The target is bacteriohemerythrin from Geobacteraceae: MPLFVWKKDYSVGVDLLDDHHKNLFRILNVLYENTMQPRVVDEVLPIIAELREYTRYHFAAEELHMQDKGFPEITDHIVKHRNFTHQIEELQSQHRNDDLEDTRKLIVVLGNWLLNHVLVEDRKYSEWHKGDGI

The starting binder is a nanobody, numbered sequentially along its chain: QVQLVESGGGLVRPGGSLRLSCAASGSISPGSVWGWYRQAPGKQRELVARIYFFSTKRYADSVKGRFTISRDNAKNAVYLQMNSLKPEDTAVYYCNARDLFDSYEDYWGQGTQVTVSS

Co-folded model of the target and the binder:
Amino acid sequence: MPLFVWKKDYSVGVDLLDDHHKNLFRILNVLYENTMQPRVVDEVLPIIAELREYTRYHFAAEELHMQDKGFPEITDHIVKHRNFTHQIEELQSQHRNDDLEDTRKLIVVLGNWLLNHVLVEDRKYSEWHKGDGI
Amino acid sequence: QVQLVESGGGLVRPGGSLRLSCAASGSISPGSVWGWYRQAPGKQRELVARIYFFSTKRYADSVKGRFTISRDNAKNAVYLQMNSLKPEDTAVYYCNARDLFDSYEDYWGQGTQVTVSS
Repeated sequence: MPLFVWKKDYSVGVDLLDDHHKNLFRILNVLYENTMQPRVVDEVLPIIAELREYTRYHFAAEELHMQDKGFPEITDHIVKHRNFTHQIEELQSQHRNDDLEDTRKLIVVLGNWLLNHVLVEDRKYSEWHKGDGI
Repeated sequence: QVQLVESGGGLVRPGGSLRLSCAASGSISPGSVWGWYRQAPGKQRELVARIYFFSTKRYADSVKGRFTISRDNAKNAVYLQMNSLKPEDTAVYYCNARDLFDSYEDYWGQGTQVTVSS
């Protein structure tokens, strides 16, 4: 059962960033399902590494987008990105193949954070427009 | 009904290079990862390299720095570039795709022989 299913209202109006968000949720779903299947537990740590690297790639692209738009709250947004990346690094360092329950709980926390970040924080730049009326 | 087909094996002198290819004949799950395994006579099958769906790659210590795994998503294919080959690299090399999301099925190719000999 997937932890997360993409919905149209998650869009930030930028195809590239939407594709990144879809892929991040896909990686989280794969990671979660692999903690549910003991026969593939040796894949969990490499998939956490995949999540970390994709997140850095995505945040770099998103931060560039916000900078190019002149989005005024970019500094606060970057702090949130740093905090999320740190939580992935904690998941990576704390994961134990003999304690998948703690790993699953952290994956759920990360997924809920990502959903809220897209729906609340990313919407701030997607709905912001530079200029007189904006 | 996914079938994996390897190619590119052969006989090569020590220090030489080979490029292995593996293509799938059908759809592969989005949660699938690809790998190369090898098995020498009388030995257990061992992981050589794996490539995940974005950037993460894993290599056996014995091949790190000499072998490179890569993929072409448009062609549904994975490759193994093998440089600086040694006699101990002699084995049958198997392509693998593992569905990590849903079915956890392993798909295996038939294997391709790599022989490194003077």

All structures and binding outcomes here are computed predictions, not measurements.

Do R50M, R98W and Y104F together strengthen the binder's hold on the target? No, predicted binding gets weaker, so the starting design remains the parent. Its R50 (CDR2) and R98 (CDR3) form salt bridges with target E43, while Y104 (CDR3) rests against target Q37 and V40. The mutant cannot be placed reliably. Removing both positive partners of E43 is a plausible cause, but the three substitutions are not separated.

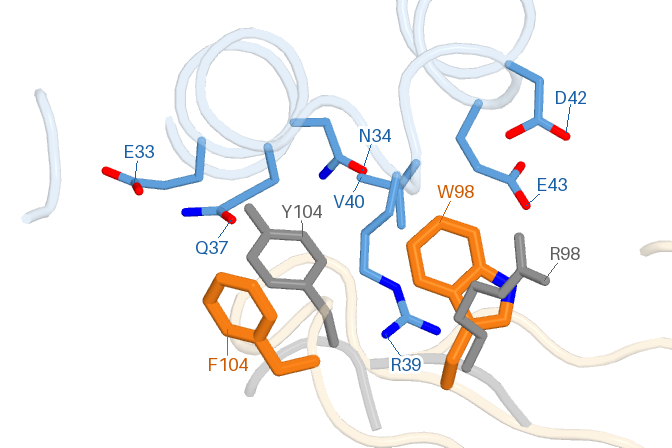
Y104F and R98W, overlaid on the parent's pose near target Q37, V40 and E43, with old side chains gray, new ones orange and target residues blue. Only one of the repeated predictions is pictured each time, with dashes for its possible hydrogen bonds; the description keeps to bonds found in a majority of the models.

Does Y52N outperform the parent at binding? No, it is predicted to underperform. In CDR2, Y52 hydrogen-bonds to target E43 and lies against P46 and I47. Asparagine can also hydrogen-bond, but it probably lacks the reach and broad surface to do both jobs, and the mutant has no dependable pose.

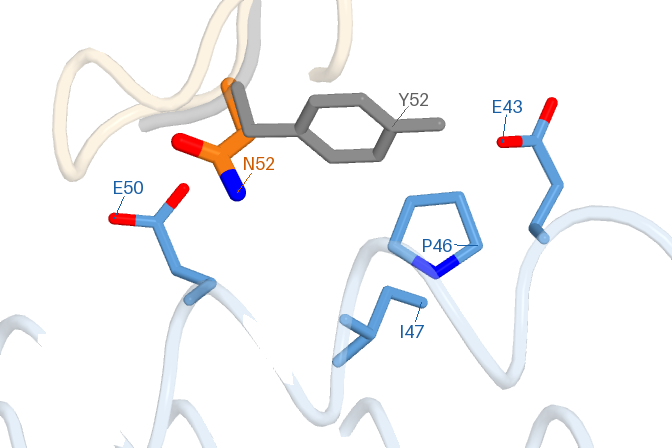
Y52N, overlaid on the parent's pose beside target E43, P46 and I47.

Does F54H bind more tightly than the parent? No, modelled binding is weaker. F54, in CDR2, nestles among target E50, E53, Y54 and Y57, and its backbone hydrogen-bonds to E50. The mutant's placement is uncertain, but a smaller, more polar ring may be a poorer partner for the tyrosines.

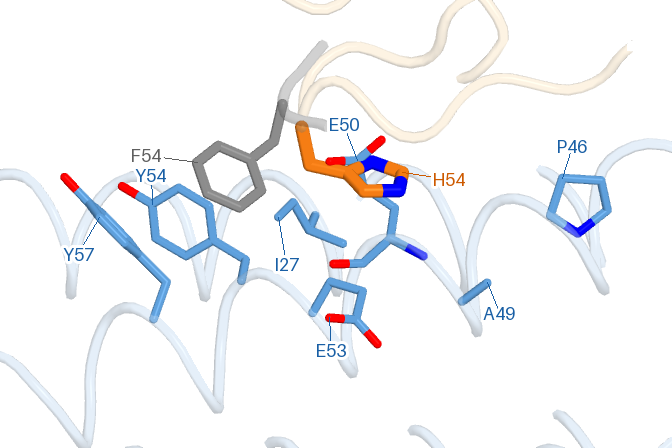
F54H, overlaid on the parent's pose near target E50, E53, Y54 and Y57.

Should the mutant carrying F53R, F54W and D106G bind worse than the parent? Yes, it is predicted to be worse, with no reliable pose. The parent's F53 (CDR2) leans on target I27 and E50, while D106 (CDR3) has no steady contact. A charge beside I27 or a bulkier ring at binder position 54 could disturb the fit, though no single substitution can be blamed.

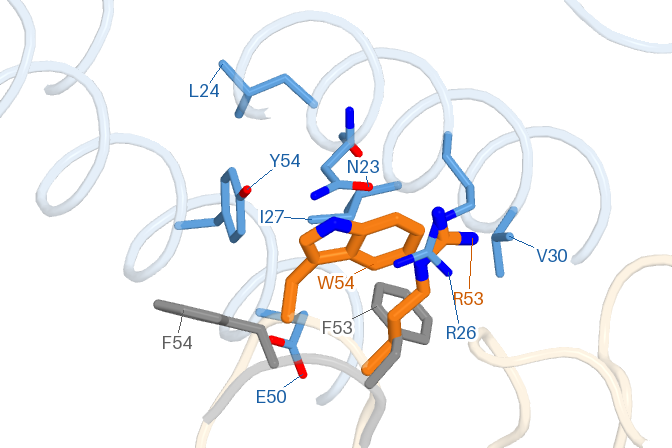
F54W and F53R, overlaid on the parent's pose near target I27, E50 and Y54.

After F53T, does the binder hold the target more or less avidly? Less avidly, the prediction suggests. Threonine is short and partly polar, so it probably cannot replace the ring's contact with target I27 and E50. Where this mutant sits is unresolved.

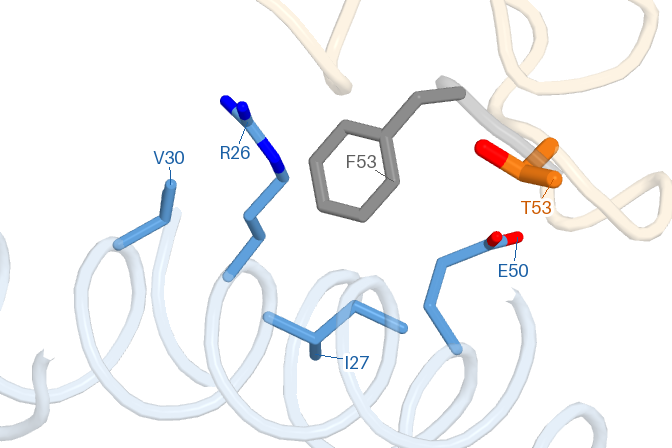
F53T, with target R26, I27, V30 and E50.

What verdict does F53Q earn for binding? Unfavorable; computed binding goes down, and the pose is again uncertain. Glutamine reaches farther than threonine yet also fails, suggesting that the surface around target I27 prefers a nonpolar ring.

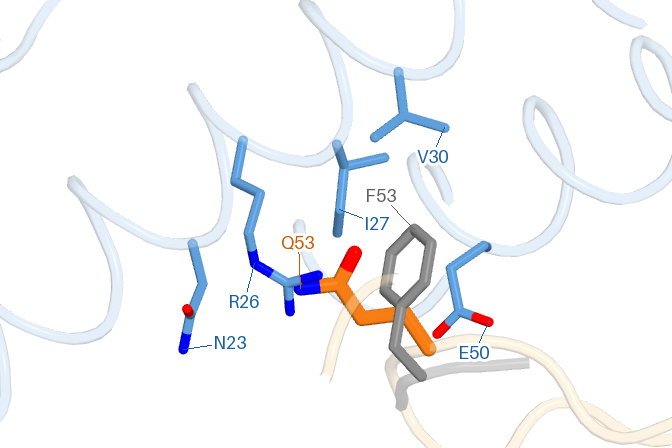
F53Q, overlaid on the parent's pose near target R26, I27 and E50.

Does S103G strengthen the binder's hold? Yes, it strengthens predicted binding, and this mutant becomes the parent. Neither serine nor glycine at this CDR3 position touches the target steadily, although binder F53 gains contact with target I47. Glycine may let the loop settle more comfortably, but the contacts do not establish a cause.

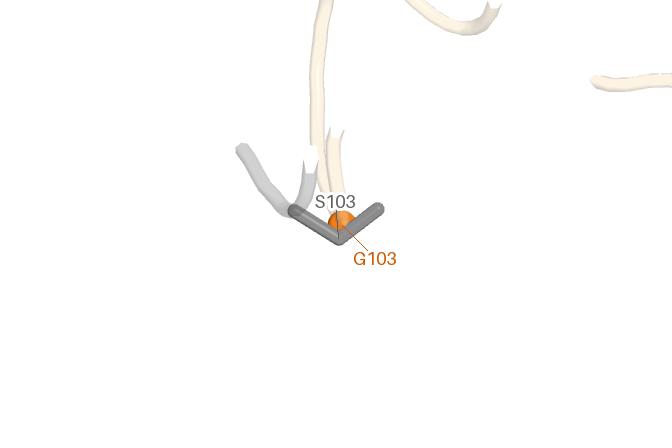
S103G, with no target residue close enough to be drawn.

Does S55G outperform the parent? No, it underperforms in the prediction. This CDR2 position keeps its backbone hydrogen bond to target E50, but neighboring T56 loses its own. Binder F54 trades target E53 and Y57 for N23 and I27, and binder R58 gains a salt bridge with target D42. Serine seems to help hold the loop in a better arrangement.

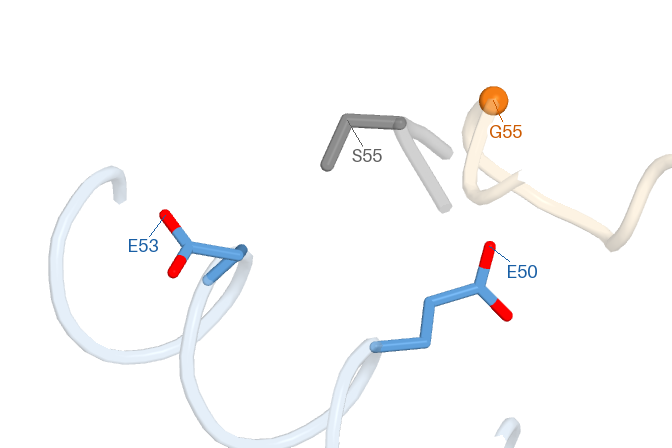
S55G, with target E50 and E53.

Does F101E bind more tightly than the parent? Yes, it is predicted to bind far more tightly, and it becomes the parent, retaining G103. In CDR3, F101 touches target V30. Glutamate keeps that contact and adds a salt bridge with target R26, which likely explains the gain: its carbon stem serves the valine while its charged tip meets the arginine. Elsewhere, binder F53 gains contact with target I27, while Y52 loses I47.

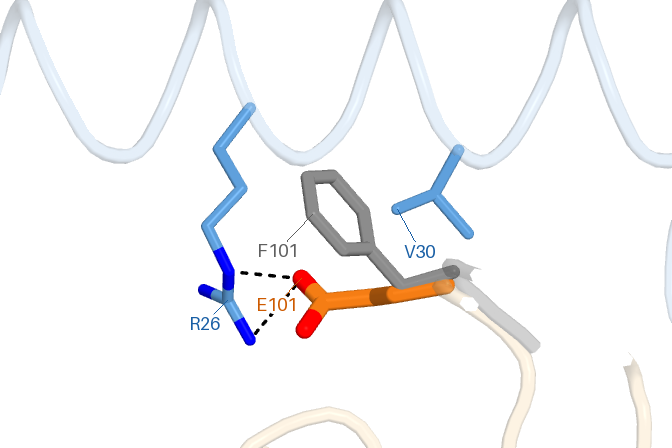
F101E, with target R26 and V30.

Should combining Y52D, S55V and E101Y make binding worse? Yes, it is expected to be far worse, and no trustworthy pose emerges. Aspartate replaces the hydrogen-bonding partner of target E43 with a like charge, valine puts a branched side chain in the loop beside target E50, and tyrosine cannot form the salt bridge with target R26. Any of these could contribute.

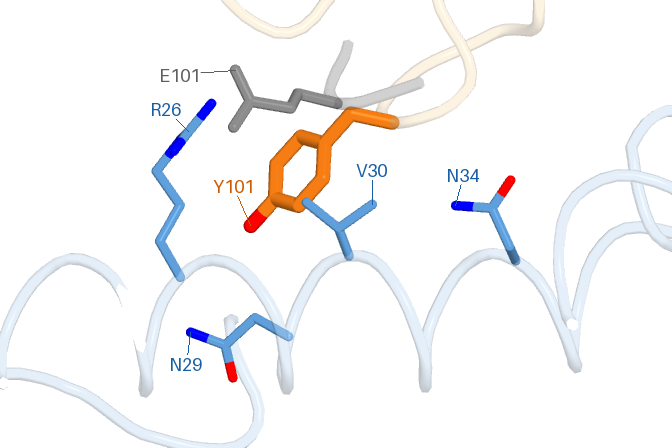
E101Y, overlaid on the parent's pose near target R26, V30 and N34.

After L100F, is the target bound more or less avidly? Far less avidly, by prediction. L100, in CDR3, fits against target V40, E43 and I47, with a backbone hydrogen bond to N34. Phenylalanine keeps V40 and E43 and reaches V30, but loses I47 and that bond. Binder R98 also loses its salt bridge with target D42, while binder E101 and Y104 leave V30 and V40, respectively. The larger ring appears to unseat the loop.

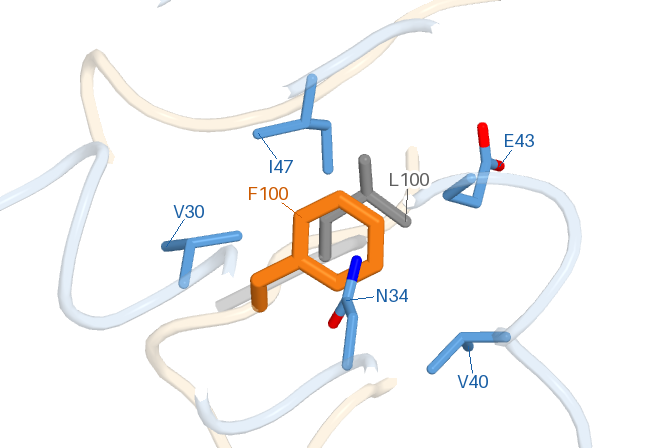
L100F, with target V30, N34, V40, E43 and I47.

What verdict does F53Q earn now that the parent carries E101 and G103? Strongly unfavorable; predicted binding falls sharply, with no clear placement. Here F53 contacts target I27 and E50 and hydrogen-bonds to E50 through its backbone. The improvements in CDR3 apparently do not make this ring dispensable.

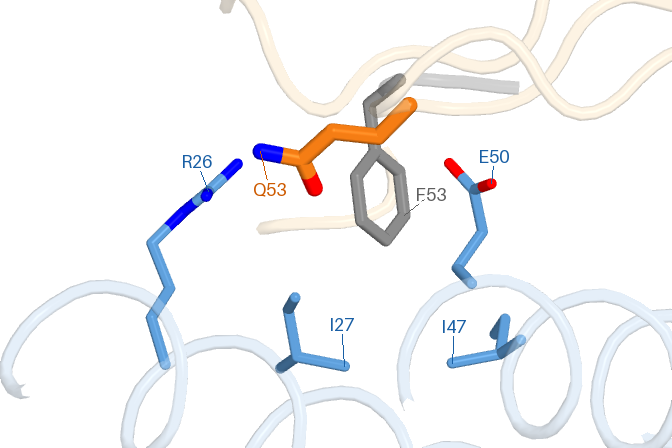
F53Q, overlaid on the parent's pose near target I27, I47 and E50.

Does W34M strengthen the binder's hold? No, predicted binding stays roughly where it is, and the parent is kept. Neither side chain at this CDR1 position makes steady target contact. Binder R98 loses its salt bridge with target D42, at no evident cost.

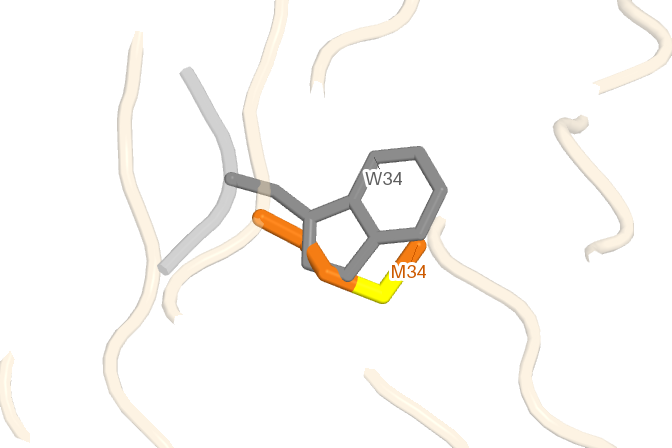
W34M, with no target residue close enough to be drawn.

Does the mutant with G31M, W34M and D99N outperform the parent? Yes, by a wide predicted margin, and all three substitutions pass into the new parent. In CDR1, G31 only grazes target R26, whereas methionine spreads across R26, I27 and V30, as suits a flexible, nonpolar side chain. Binder positions 34 and 99 (CDR3) have no steady contact before or after. With W34M neutral alone, G31M is the likeliest contributor, but it is not isolated from D99N.

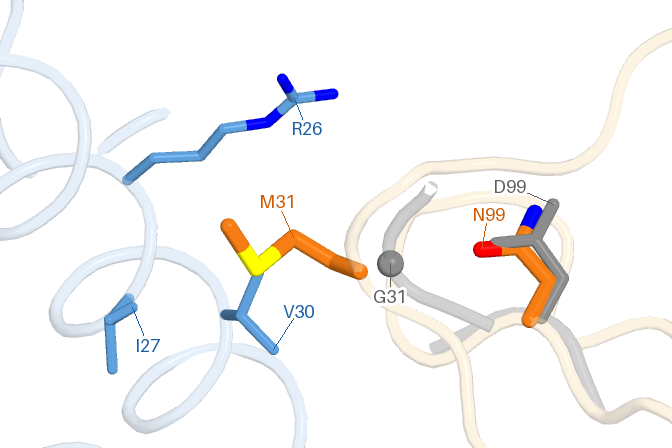
G31M and D99N, with target R26, I27 and V30.

Does P30Q bind more tightly than the parent? No, modelled binding is far weaker. P30, in CDR1, sits against target R26, which glutamine hardly reaches. Binder L100 loses its backbone hydrogen bond to target N34, and new contacts from L100 to V30 and from Y104 to R39 do not compensate. Proline's rigidity may help keep the binder seated.

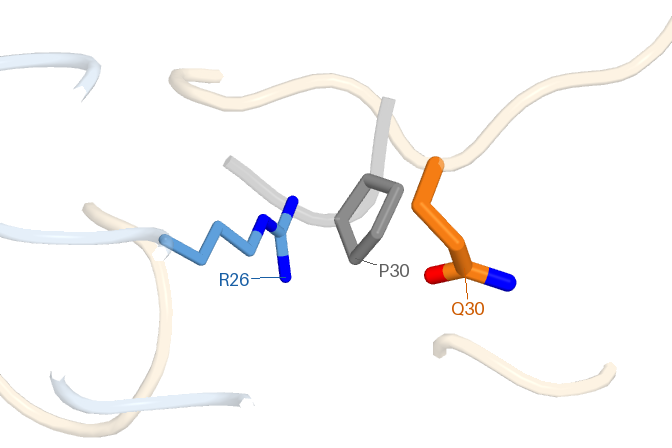
P30Q, with target R26.

Should F53W, L100Y and D102E together bind worse than the parent? Yes, far worse in the prediction, so the parent stays. W53 keeps target I27 and E50 and adds I47, as does binder Y52, but W53 lacks the backbone hydrogen bond to E50. Y100 gains target V40 and a hydrogen bond to E43, yet loses I47 and the bond to N34. E102, in CDR3, merely brushes target P2, where aspartate had no steady contact. Binder P30 leaves target R26, and M31 and E101 leave V30. The losses at position 100 echo L100F and suggest crowding, though the blame cannot be assigned.

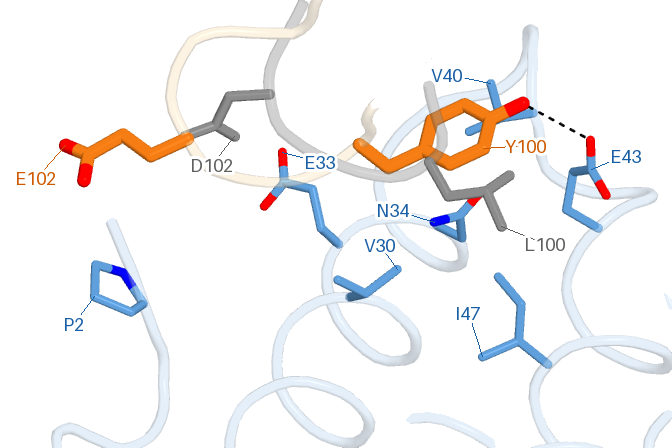
L100Y and D102E, with target P2, N34, V40, E43 and I47.

The best design overall carries G31M, W34M, D99N, F101E and S103G. It has a confidently modelled interface and is predicted to bind far better than the start: QVQLVESGGGLVRPGGSLRLSCAASGSISPMSVMGWYRQAPGKQRELVARIYFFSTKRYADSVKGRFTISRDNAKNAVYLQMNSLKPEDTAVYYCNARNLEDGYEDYWGQGTQVTVSS

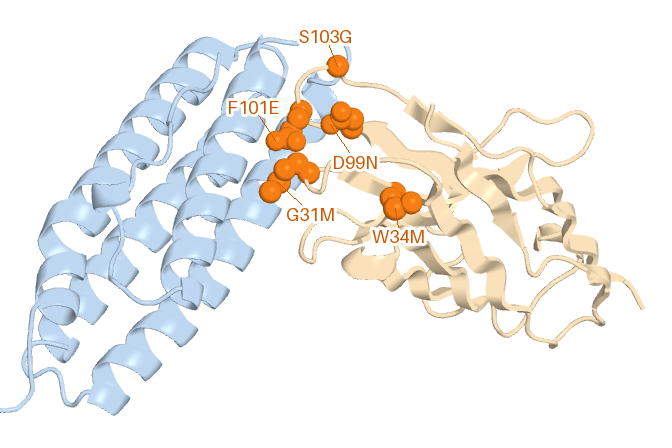
The final complex, with the target pale blue, the binder pale orange and side chains that differ from the start as orange spheres.

The predictions favor a binder that covers the target's helical R26, I27 and V30 patch with both charge and nonpolar surface: glutamate at binder position 101, proline at 30 and, less certainly, methionine at 31. Along target E43 to Y57, they favor the CDR2 rings Y52, F53 and F54, with S55 and T56 hydrogen-bonding to target E50. Binder R50 and R98 supply positive charge for target E43, with R98 also reaching D42, although neither is tested alone. Leucine suits binder position 100, Y104 meets the target's Q37 to V40 loop, and glycine is preferred at 103 without touching the target.

The predictions argue against smaller polar replacements for the CDR2 rings, glycine at binder position 55, glutamine at 30 and aromatic bulk at 100. A new contact is not enough in itself, since several mutants gain one while losing established contacts and are predicted to bind worse.